The surface this antibody Fv covers on glutaredoxin from Pseudomonadota is a largely hydrophobic patch where a loop runs into a helix, bordered by arginines and a lysine. All structures and binding effects here are model predictions, and experiments might show otherwise.

Target sequence: MAKITIYTTMFCPYCIRAKKLLKSKGQEFEEIDIGEHPRERAVMMEKAGGARTVPQIFIGDRHVGGCDDLYALERAGKLDPLLA

Starting Fv: VH: QVQLQQSDAELVKPGASVKISCKASGYTITDYLMHWAKQKPEQGLEWIGYIDPETGNTKYNEKFKGKATLTADKSSSTAYMQLNSLTSEDSAVYFCKRQYIPHWGQGTTLTVSS VL: DIQMTQSPASLSVSVGETVTITCRASENIRDFLAWYQQKQGKSPQLLVYAADNLVDGVPSRFSGSGSGTQYSLKINSLQSEDFGSYYCQHDLRFTMTFGGGTRLEIK

Structure prediction before any mutation:
Amino acid sequence: MAKITIYTTMFCPYCIRAKKLLKSKGQEFEEIDIGEHPRERAVMMEKAGGARTVPQIFIGDRHVGGCDDLYALERAGKLDPLLA
Amino acid sequence: QVQLQQSDAELVKPGASVKISCKASGYTITDYLMHWAKQKPEQGLEWIGYIDPETGNTKYNEKFKGKATLTADKSSSTAYMQLNSLTSEDSAVYFCKRQYIPHWGQGTTLTVSS
Amino acid sequence: DIQMTQSPASLSVSVGETVTITCRASENIRDFLAWYQQKQGKSPQLLVYAADNLVDGVPSRFSGSGSGTQYSLKINSLQSEDFGSYYCQHDLRFTMTFGGGTRLEIK
Repeated sequence: MAKITIYTTMFCPYCIRAKKLLKSKGQEFEEIDIGEHPRERAVMMEKAGGARTVPQIFIGDRHVGGCDDLYALERAGKLDPLLA
Repeated sequence: QVQLQQSDAELVKPGASVKISCKASGYTITDYLMHWAKQKPEQGLEWIGYIDPETGNTKYNEKFKGKATLTADKSSSTAYMQLNSLTSEDSAVYFCKRQYIPHWGQGTTLTVSS
Repeated sequence: DIQMTQSPASLSVSVGETVTITCRASENIRDFLAWYQQKQGKSPQLLVYAADNLVDGVPSRFSGSGSGTQYSLKINSLQSEDFGSYYCQHDLRFTMTFGGGTRLEIK
């Protein structure tokens, strides 16, 4: 099973929604809070190719993107193969 | 410790312009969008728009295009809202509000009076 | 644009009563719904975000619920400090549209 990392902040509805999808798939994930944590924000941005927004989701070495990107994979039937 | 400190109340004449400031402390201003909202006395809240202080990119409620201009100064950690061609309809309390936190500025009362 | 219809506009109730305020969106807002309390002369305070997530430090007598186009804020066993105005707000696509507000007054 691939390791999942999600970068988030407090009070972020997109972050809540992304986590709900991953939980609905029975997945555990590492959540890294970047709120008022500039070092963690910098790590996220470097790994995400400069993306500044949350959430940012990684499945194994793959950068999936944000909440809408995760849901797009789900709608296309492409999320489950990445989680296997 | 996040604080949004807004500039003092303003009393101005119709036709003038005003620039309201929102100074951010306790975080890096470029990390989050800054929203602005309007509240007329005994009325509800209206969203004006936001600015991304990192890029200067803005989004406005259509109702406020041409009325409000949002800017930010990274070096002073301050967001600004300029209101142009003031009328009595612009008399309101104006708030700044950071994305992803419950903190709002304390509000700036604008009174447009002849 | 997404319209938010909040009801009731005002309520006159006694301490100890249970209050429900509702908010209806003109389209599915996928739980992108927040609730605010505002005291006279003060800035709004966030109570609930993402429909049902209570902010730390907000009393547990407050709860949010709903999905799709219909959402509610419930206040159980109303306390004297709960009087004021309440607003729903959607934040789908980084915009902020507020409901018309509910003024909650002591009977």

Numbering is sequential along each chain. Binder residues are marked heavy or light, and unmarked residues belong to the target. Each mutant is built from and compared with the parent, the best design so far.

The first mutant combines light p.Phe32Glu and p.Tyr49Arg. The old phenylalanine lies against Pro13, Tyr14 and Arg17, and the tyrosine against Phe11 and Ile16. This is a far poorer predicted binder than the start. No reliable pose emerges, plausibly because charged groups replace rings covering hydrophobic surface.

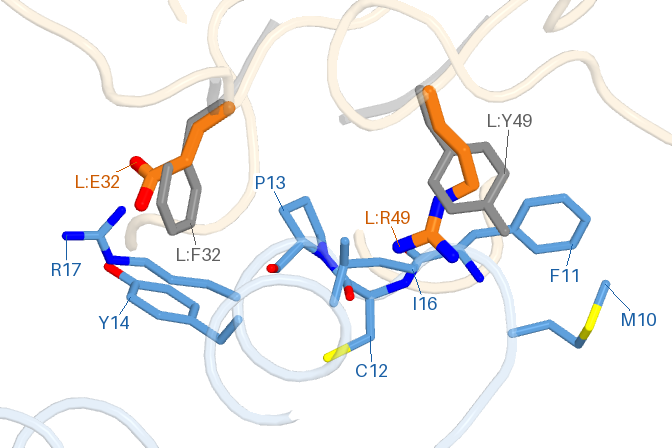
Light p.Phe32Glu and p.Tyr49Arg are laid onto the parent's pose near Phe11, Pro13, Tyr14 and Ile16, with old side chains gray, new ones orange and target residues blue. Each close-up shows one of several predicted models, with close polar atoms joined by dashes; the description keeps to bonds found in a majority of the models.

Light p.Arg30Lys and p.Phe32Leu change an arginine resting against the like-charged Arg17 and that same phenylalanine. The pair gives a better predicted binder and becomes the parent. Light Lys30 stays beside Arg17, light Leu32 keeps Pro13 and Tyr14 but leaves Arg17, and light Asp91 now meets Pro13. A smaller hydrophobe may seat more comfortably, though neither swap is isolated.

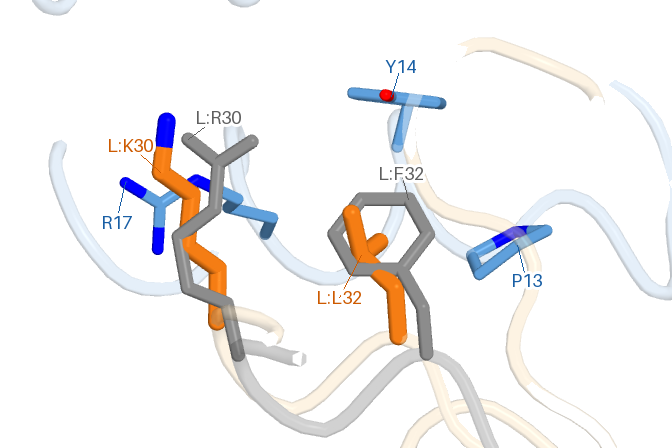
Light p.Phe32Leu and p.Arg30Lys appear with Pro13, Tyr14 and Arg17.

Next, light p.Lys30Glu reverses the charge beside Arg17, while light p.Leu92Ser replaces a leucine that grazes Tyr14. The result is a much poorer predicted binder. An acid might seem suited to Arg17, and without a dependable pose the loss goes unexplained.

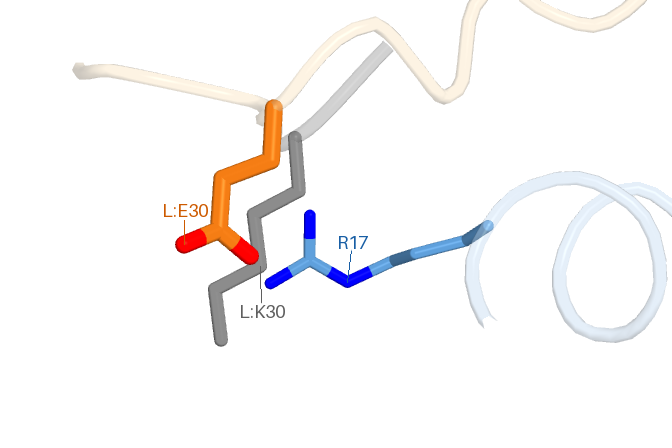
Light p.Lys30Glu is overlaid on the parent's pose beside Arg17.

Heavy p.Pro102Gln and light p.Asn53His alter residues touching Phe11 and Ile16, respectively. Predicted binding is about unchanged, and the parent stays. Both new side chains keep those partners, suggesting some tolerance at these positions.

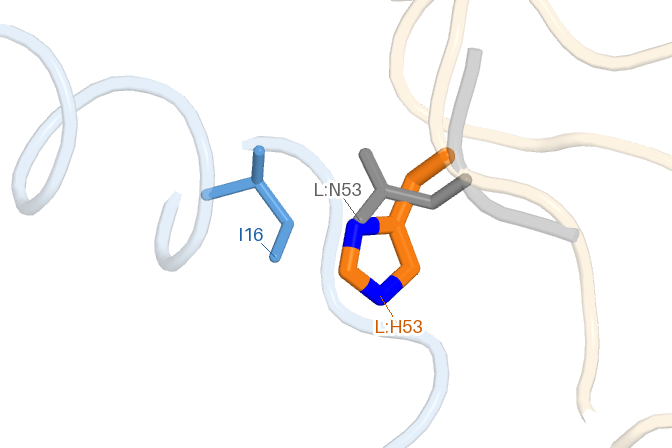
Light p.Asn53His is shown with Ile16.

Light p.Lys30Asn removes the charge next to Arg17, and light p.Arg93Phe replaces a residue with a backbone hydrogen bond to Tyr14. Together they make a far poorer predicted binder. Both positions keep their partners, but heavy Tyr32 loses its hydrogen bond to Arg41 and heavy Tyr100 leaves Pro13, so the cost may lie in a shift across the interface.

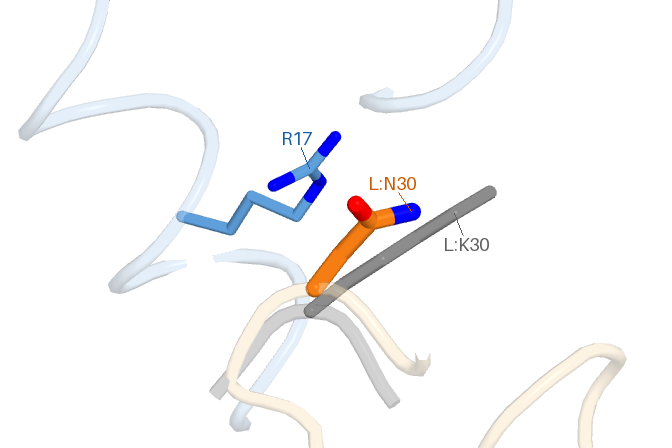
Light p.Lys30Asn is drawn beside Arg17.

Heavy p.Asp31Glu lengthens an acid salt-bridged to Arg41, and light p.Leu32Gln puts an amide where leucine covers Pro13 and Tyr14. This mutant is a much poorer predicted binder, with no trustworthy pose. As with the earlier glutamate, polarity at light 32 may suit those rings badly, though the heavy swap could also contribute.

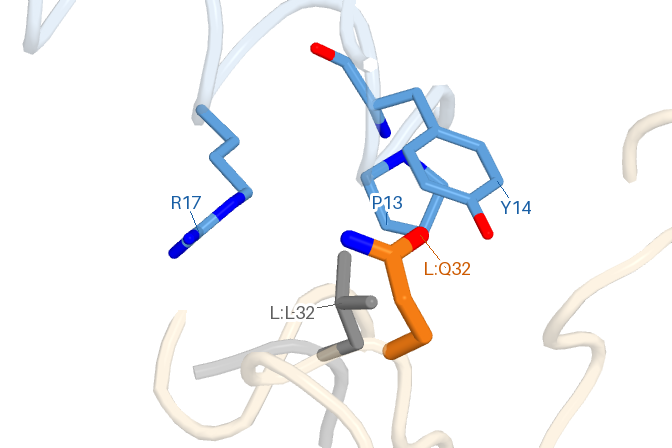
Light p.Leu32Gln appears with Pro13, Tyr14 and Arg17.

Heavy p.Asp31Glu returns at the Arg41 contact, now with heavy p.Tyr100Ile, whose original ring in CDR-H3 spans Thr9, Cys12 and Pro13. A far poorer predicted binder results. Heavy Glu31 keeps the salt bridge, while heavy Ile100 retains only Cys12. A branched, wholly nonpolar residue may fit this site poorly, but the longer acid remains a suspect.

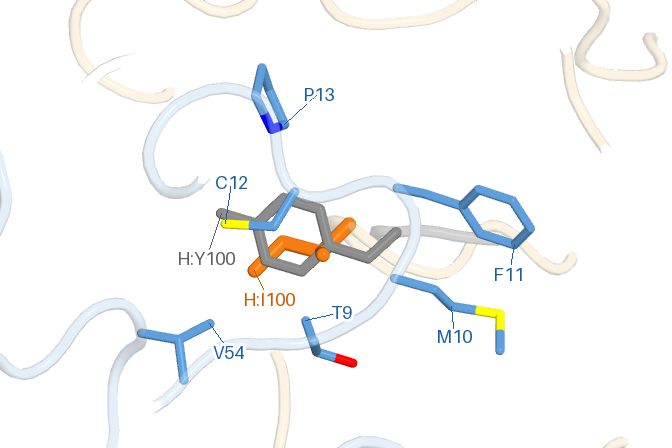
Heavy p.Tyr100Ile is shown among Thr9, Cys12, Pro13 and Val54.

Heavy p.Gln99Glu arrives with light p.Leu92Asp and p.Met96Trp. Light Leu92 brushes Tyr14, and the other two have no lasting target contact. The mutant is a better predicted binder, and all three swaps carry forward. The new residues add no direct contact; heavy Asp31 gains a backbone hydrogen bond to Arg41 while some contacts with Pro13 and Tyr14 lapse. This does not explain the gain, although extra negative charge might complement the target's basic rim.

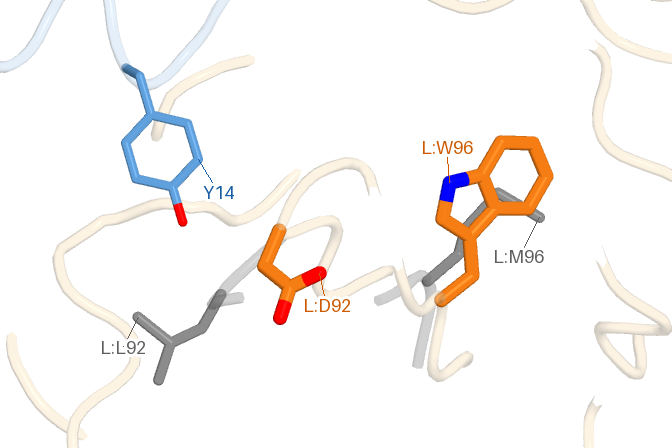
Light p.Leu92Asp and p.Met96Trp are drawn with Tyr14.

Heavy p.Arg98Val replaces the salt-bridge partner of Glu36, and light p.Ala50Val enlarges a residue nestled against Pro13 and Ile16. Against the new parent, this is a far poorer predicted binder. No convincing pose forms; a lost charge pair, crowding against the helix, or both could be responsible.

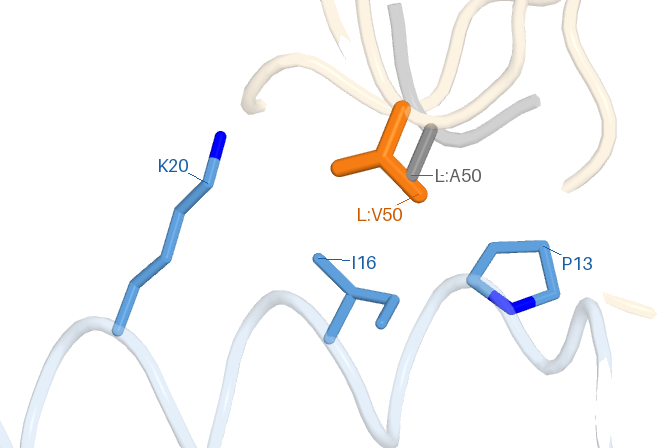
Light p.Ala50Val appears near Pro13, Ile16 and Lys20.

Heavy p.Asp31Phe and light p.Tyr49Ala change the acid holding Arg41 and the framework ring over Phe11 and Ile16. They yield a poorer predicted binder. Heavy Phe31 lies on Pro38 and Arg41 without the salt bridge or backbone hydrogen bond, and light Ala49 only skims Ile16. The new ring contact probably cannot repay the lost polar bonds and hydrophobic cover.

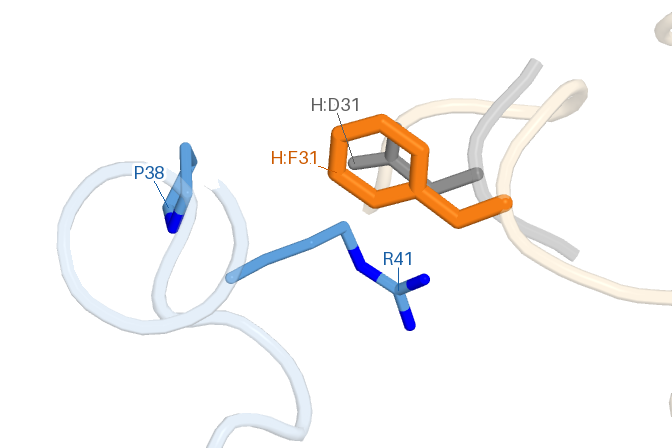
Heavy p.Asp31Phe is shown with Pro38 and Arg41.

Heavy p.Tyr100Asp and light p.Tyr49Leu exchange two tyrosines, the first now touching Thr9, Cys12 and Val54, the second Phe11 and Ile16. This mutant is a better predicted binder and takes over as parent. Heavy Asp100 hydrogen-bonds to Thr9 and keeps Cys12, while light Leu49 covers Phe11, Pro13 and Ile16. Elsewhere, heavy Tyr32 reaches Thr9, and light Lys30 gains a salt bridge to Asp68 and a backbone hydrogen bond to Arg17, although light Leu46 and light Val55 leave Phe11. The smaller side chains may jointly let the Fv settle into a better fit.

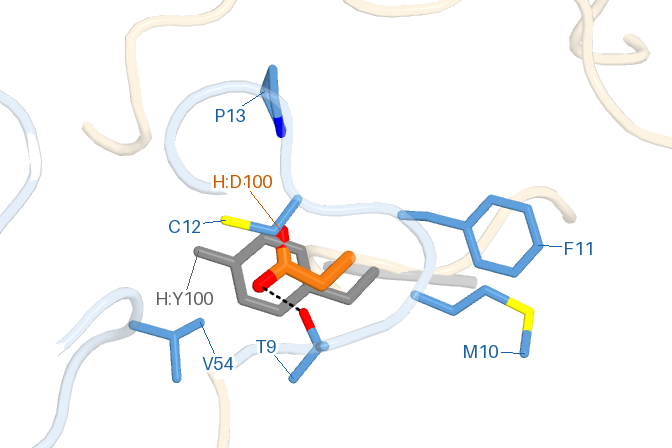
Heavy p.Tyr100Asp is drawn among Thr9, Phe11, Cys12 and Val54.

Heavy p.Tyr32Val and p.Ile101Phe replace the ring on Thr9 and an isoleucine that scarcely reaches Phe11. The mutant is a comparable predicted binder, so the parent is kept. Heavy Val32 has no stable contact, heavy Phe101 remains marginal, and heavy Asp100 loses its hydrogen bond to Thr9. Those Thr9 contacts therefore seem dispensable here.

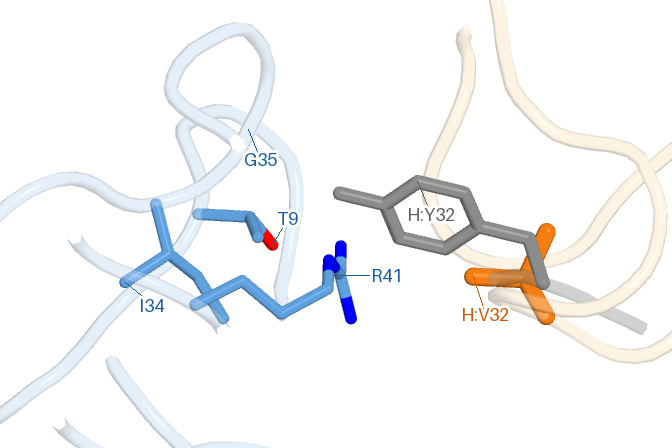
Heavy p.Tyr32Val appears with Thr9, Ile34, Gly35 and Arg41.

Light p.Ala50Met and p.Asp91Ser change the alanine on Pro13 and Ile16 and an acid at the edge of Pro13. The outcome is a much poorer predicted binder. Light Met50 extends to Arg17, light Ser91 makes no lasting contact, and heavy Asp100 loses Cys12 and its Thr9 hydrogen bond. Like valine before it, methionine may be too bulky at light 50, though neither is tested alone.

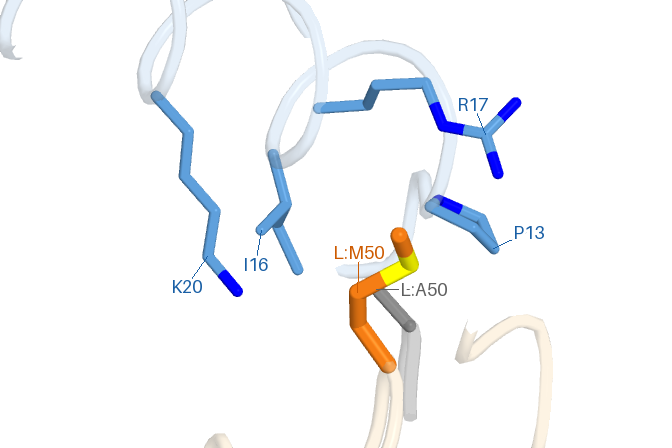
Light p.Ala50Met is shown beside Pro13, Ile16, Arg17 and Lys20.

Heavy p.Tyr32Phe, at the Thr9 contact, comes with light p.Leu32Ile and p.Leu49Ser. The first leucine covers Pro13 and Tyr14, the second Phe11, Pro13 and Ile16. This combination is a poorer predicted binder. Heavy Phe32 touches Thr9 and Gly35, and light Ile32 keeps its partners, but light Ser49 merely brushes Ile16. Echoing the alanine mutant, this suggests that light 49 needs hydrophobic reach.

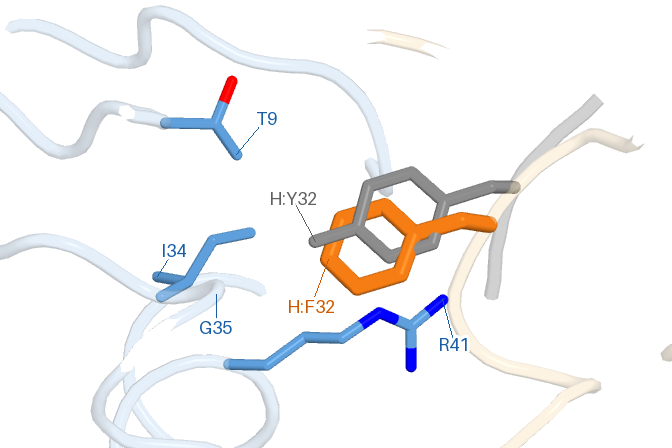
Heavy p.Tyr32Phe is drawn near Thr9 and Gly35.

Light p.Asn53Met and p.Asp91Trp alter a residue on Ile16 and the acid grazing Pro13. They produce a far poorer predicted binder. Methionine keeps Ile16 and tryptophan rests on Pro13, but heavy Asp100 leaves Cys12 and light Lys30 loses Asp68. Since serine at light 91 also accompanies a large loss, the aspartate itself may matter despite its slight contact.

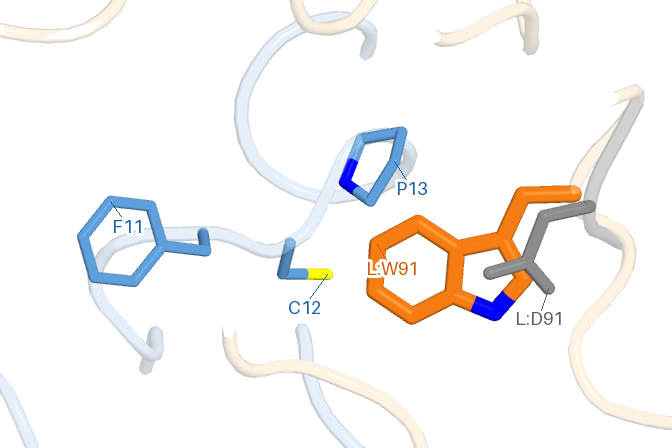
Light p.Asp91Trp appears with Phe11, Cys12 and Pro13.

Heavy p.Glu54Asp shortens an acid lying against Arg52. Its companion, light p.Arg93Lys, replaces an arginine that touches Tyr14 and Thr53 and hydrogen-bonds to the Val54 backbone. The mutant is a poorer predicted binder. Heavy Asp54 keeps Arg52, while light Lys93 trades the old contacts for a backbone hydrogen bond to Tyr14 and a salt bridge to Asp68, which light Lys30 gives up. Lysine probably cannot reproduce the fit of arginine's broad, flat tip.

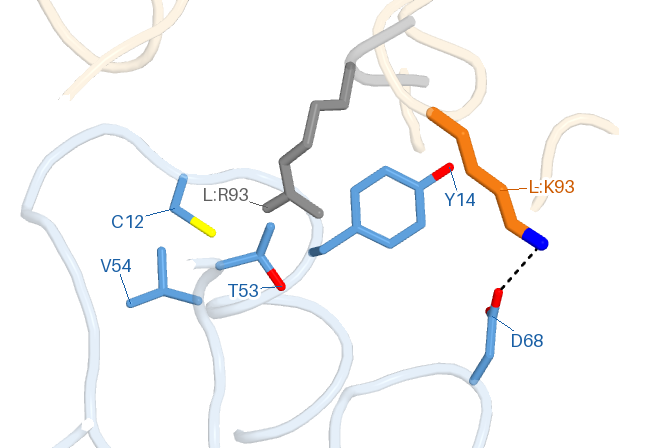
Light p.Arg93Lys is shown with Tyr14, Thr53, Val54 and Asp68.

Heavy p.Glu54Trp and p.Pro102Trp put large rings at positions touching Arg52 and Phe11, respectively. A poorer predicted binder follows. Both contacts persist, but heavy Thr30 loses its backbone hydrogen bond to Arg52, light Lys30 loses Asp68, and light Arg93 leaves Tyr14. The added bulk may nudge the Fv out of register.

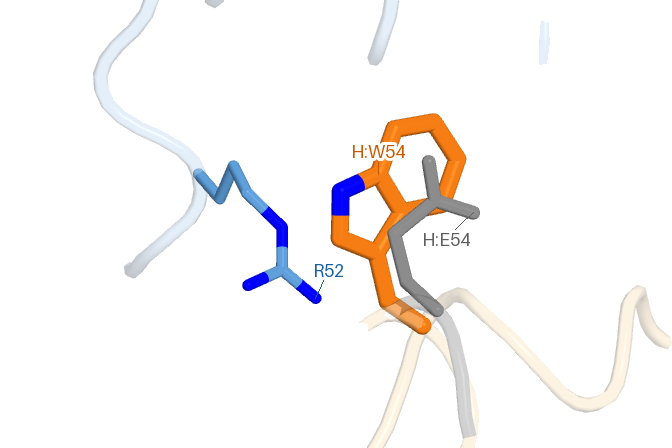
Heavy p.Glu54Trp is drawn beside Arg52.

The best design overall carries heavy p.Gln99Glu and p.Tyr100Asp with light p.Arg30Lys, p.Phe32Leu, p.Tyr49Leu, p.Leu92Asp and p.Met96Trp. It is a far better predicted binder than the start, with a confidently modelled interface.

Final Fv: VH: QVQLQQSDAELVKPGASVKISCKASGYTITDYLMHWAKQKPEQGLEWIGYIDPETGNTKYNEKFKGKATLTADKSSSTAYMQLNSLTSEDSAVYFCKREDIPHWGQGTTLTVSS VL: DIQMTQSPASLSVSVGETVTITCRASENIKDLLAWYQQKQGKSPQLLVLAADNLVDGVPSRFSGSGSGTQYSLKINSLQSEDFGSYYCQHDDRFTWTFGGGTRLEIK

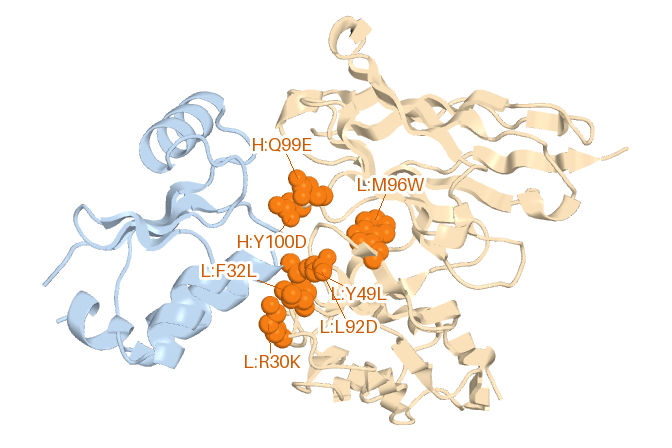
The whole final complex shows the target in pale blue and the binder in pale orange, with side chains that differ from the start as orange spheres.

Because every swap comes with others, the preferences at single positions are inferences. The predictions favor closely fitted hydrophobic cover over Phe11, Pro13, Tyr14 and Ile16, supplied by leucines at light 32 and 49 and a small alanine at light 50. Around that patch they favor heavy Asp31 paired with Arg41, heavy Asp100 by Thr9 and Cys12, light Lys30 reaching Asp68, and light Arg93 along Tyr14, Thr53 and Val54. Acids also line the basic rim, with heavy Asp52 and heavy Glu54 at the target's Arg52, and light Asp52 at Lys20.

The predictions disfavor polar residues at light 32, very small or charged ones at light 49, bulk at light 50, loss of the positive charge at light 30, and replacement of light Asp91. Even swaps that preserve charge deserve caution at heavy 31, heavy 54 and light 93, where side-chain length and shape may matter too.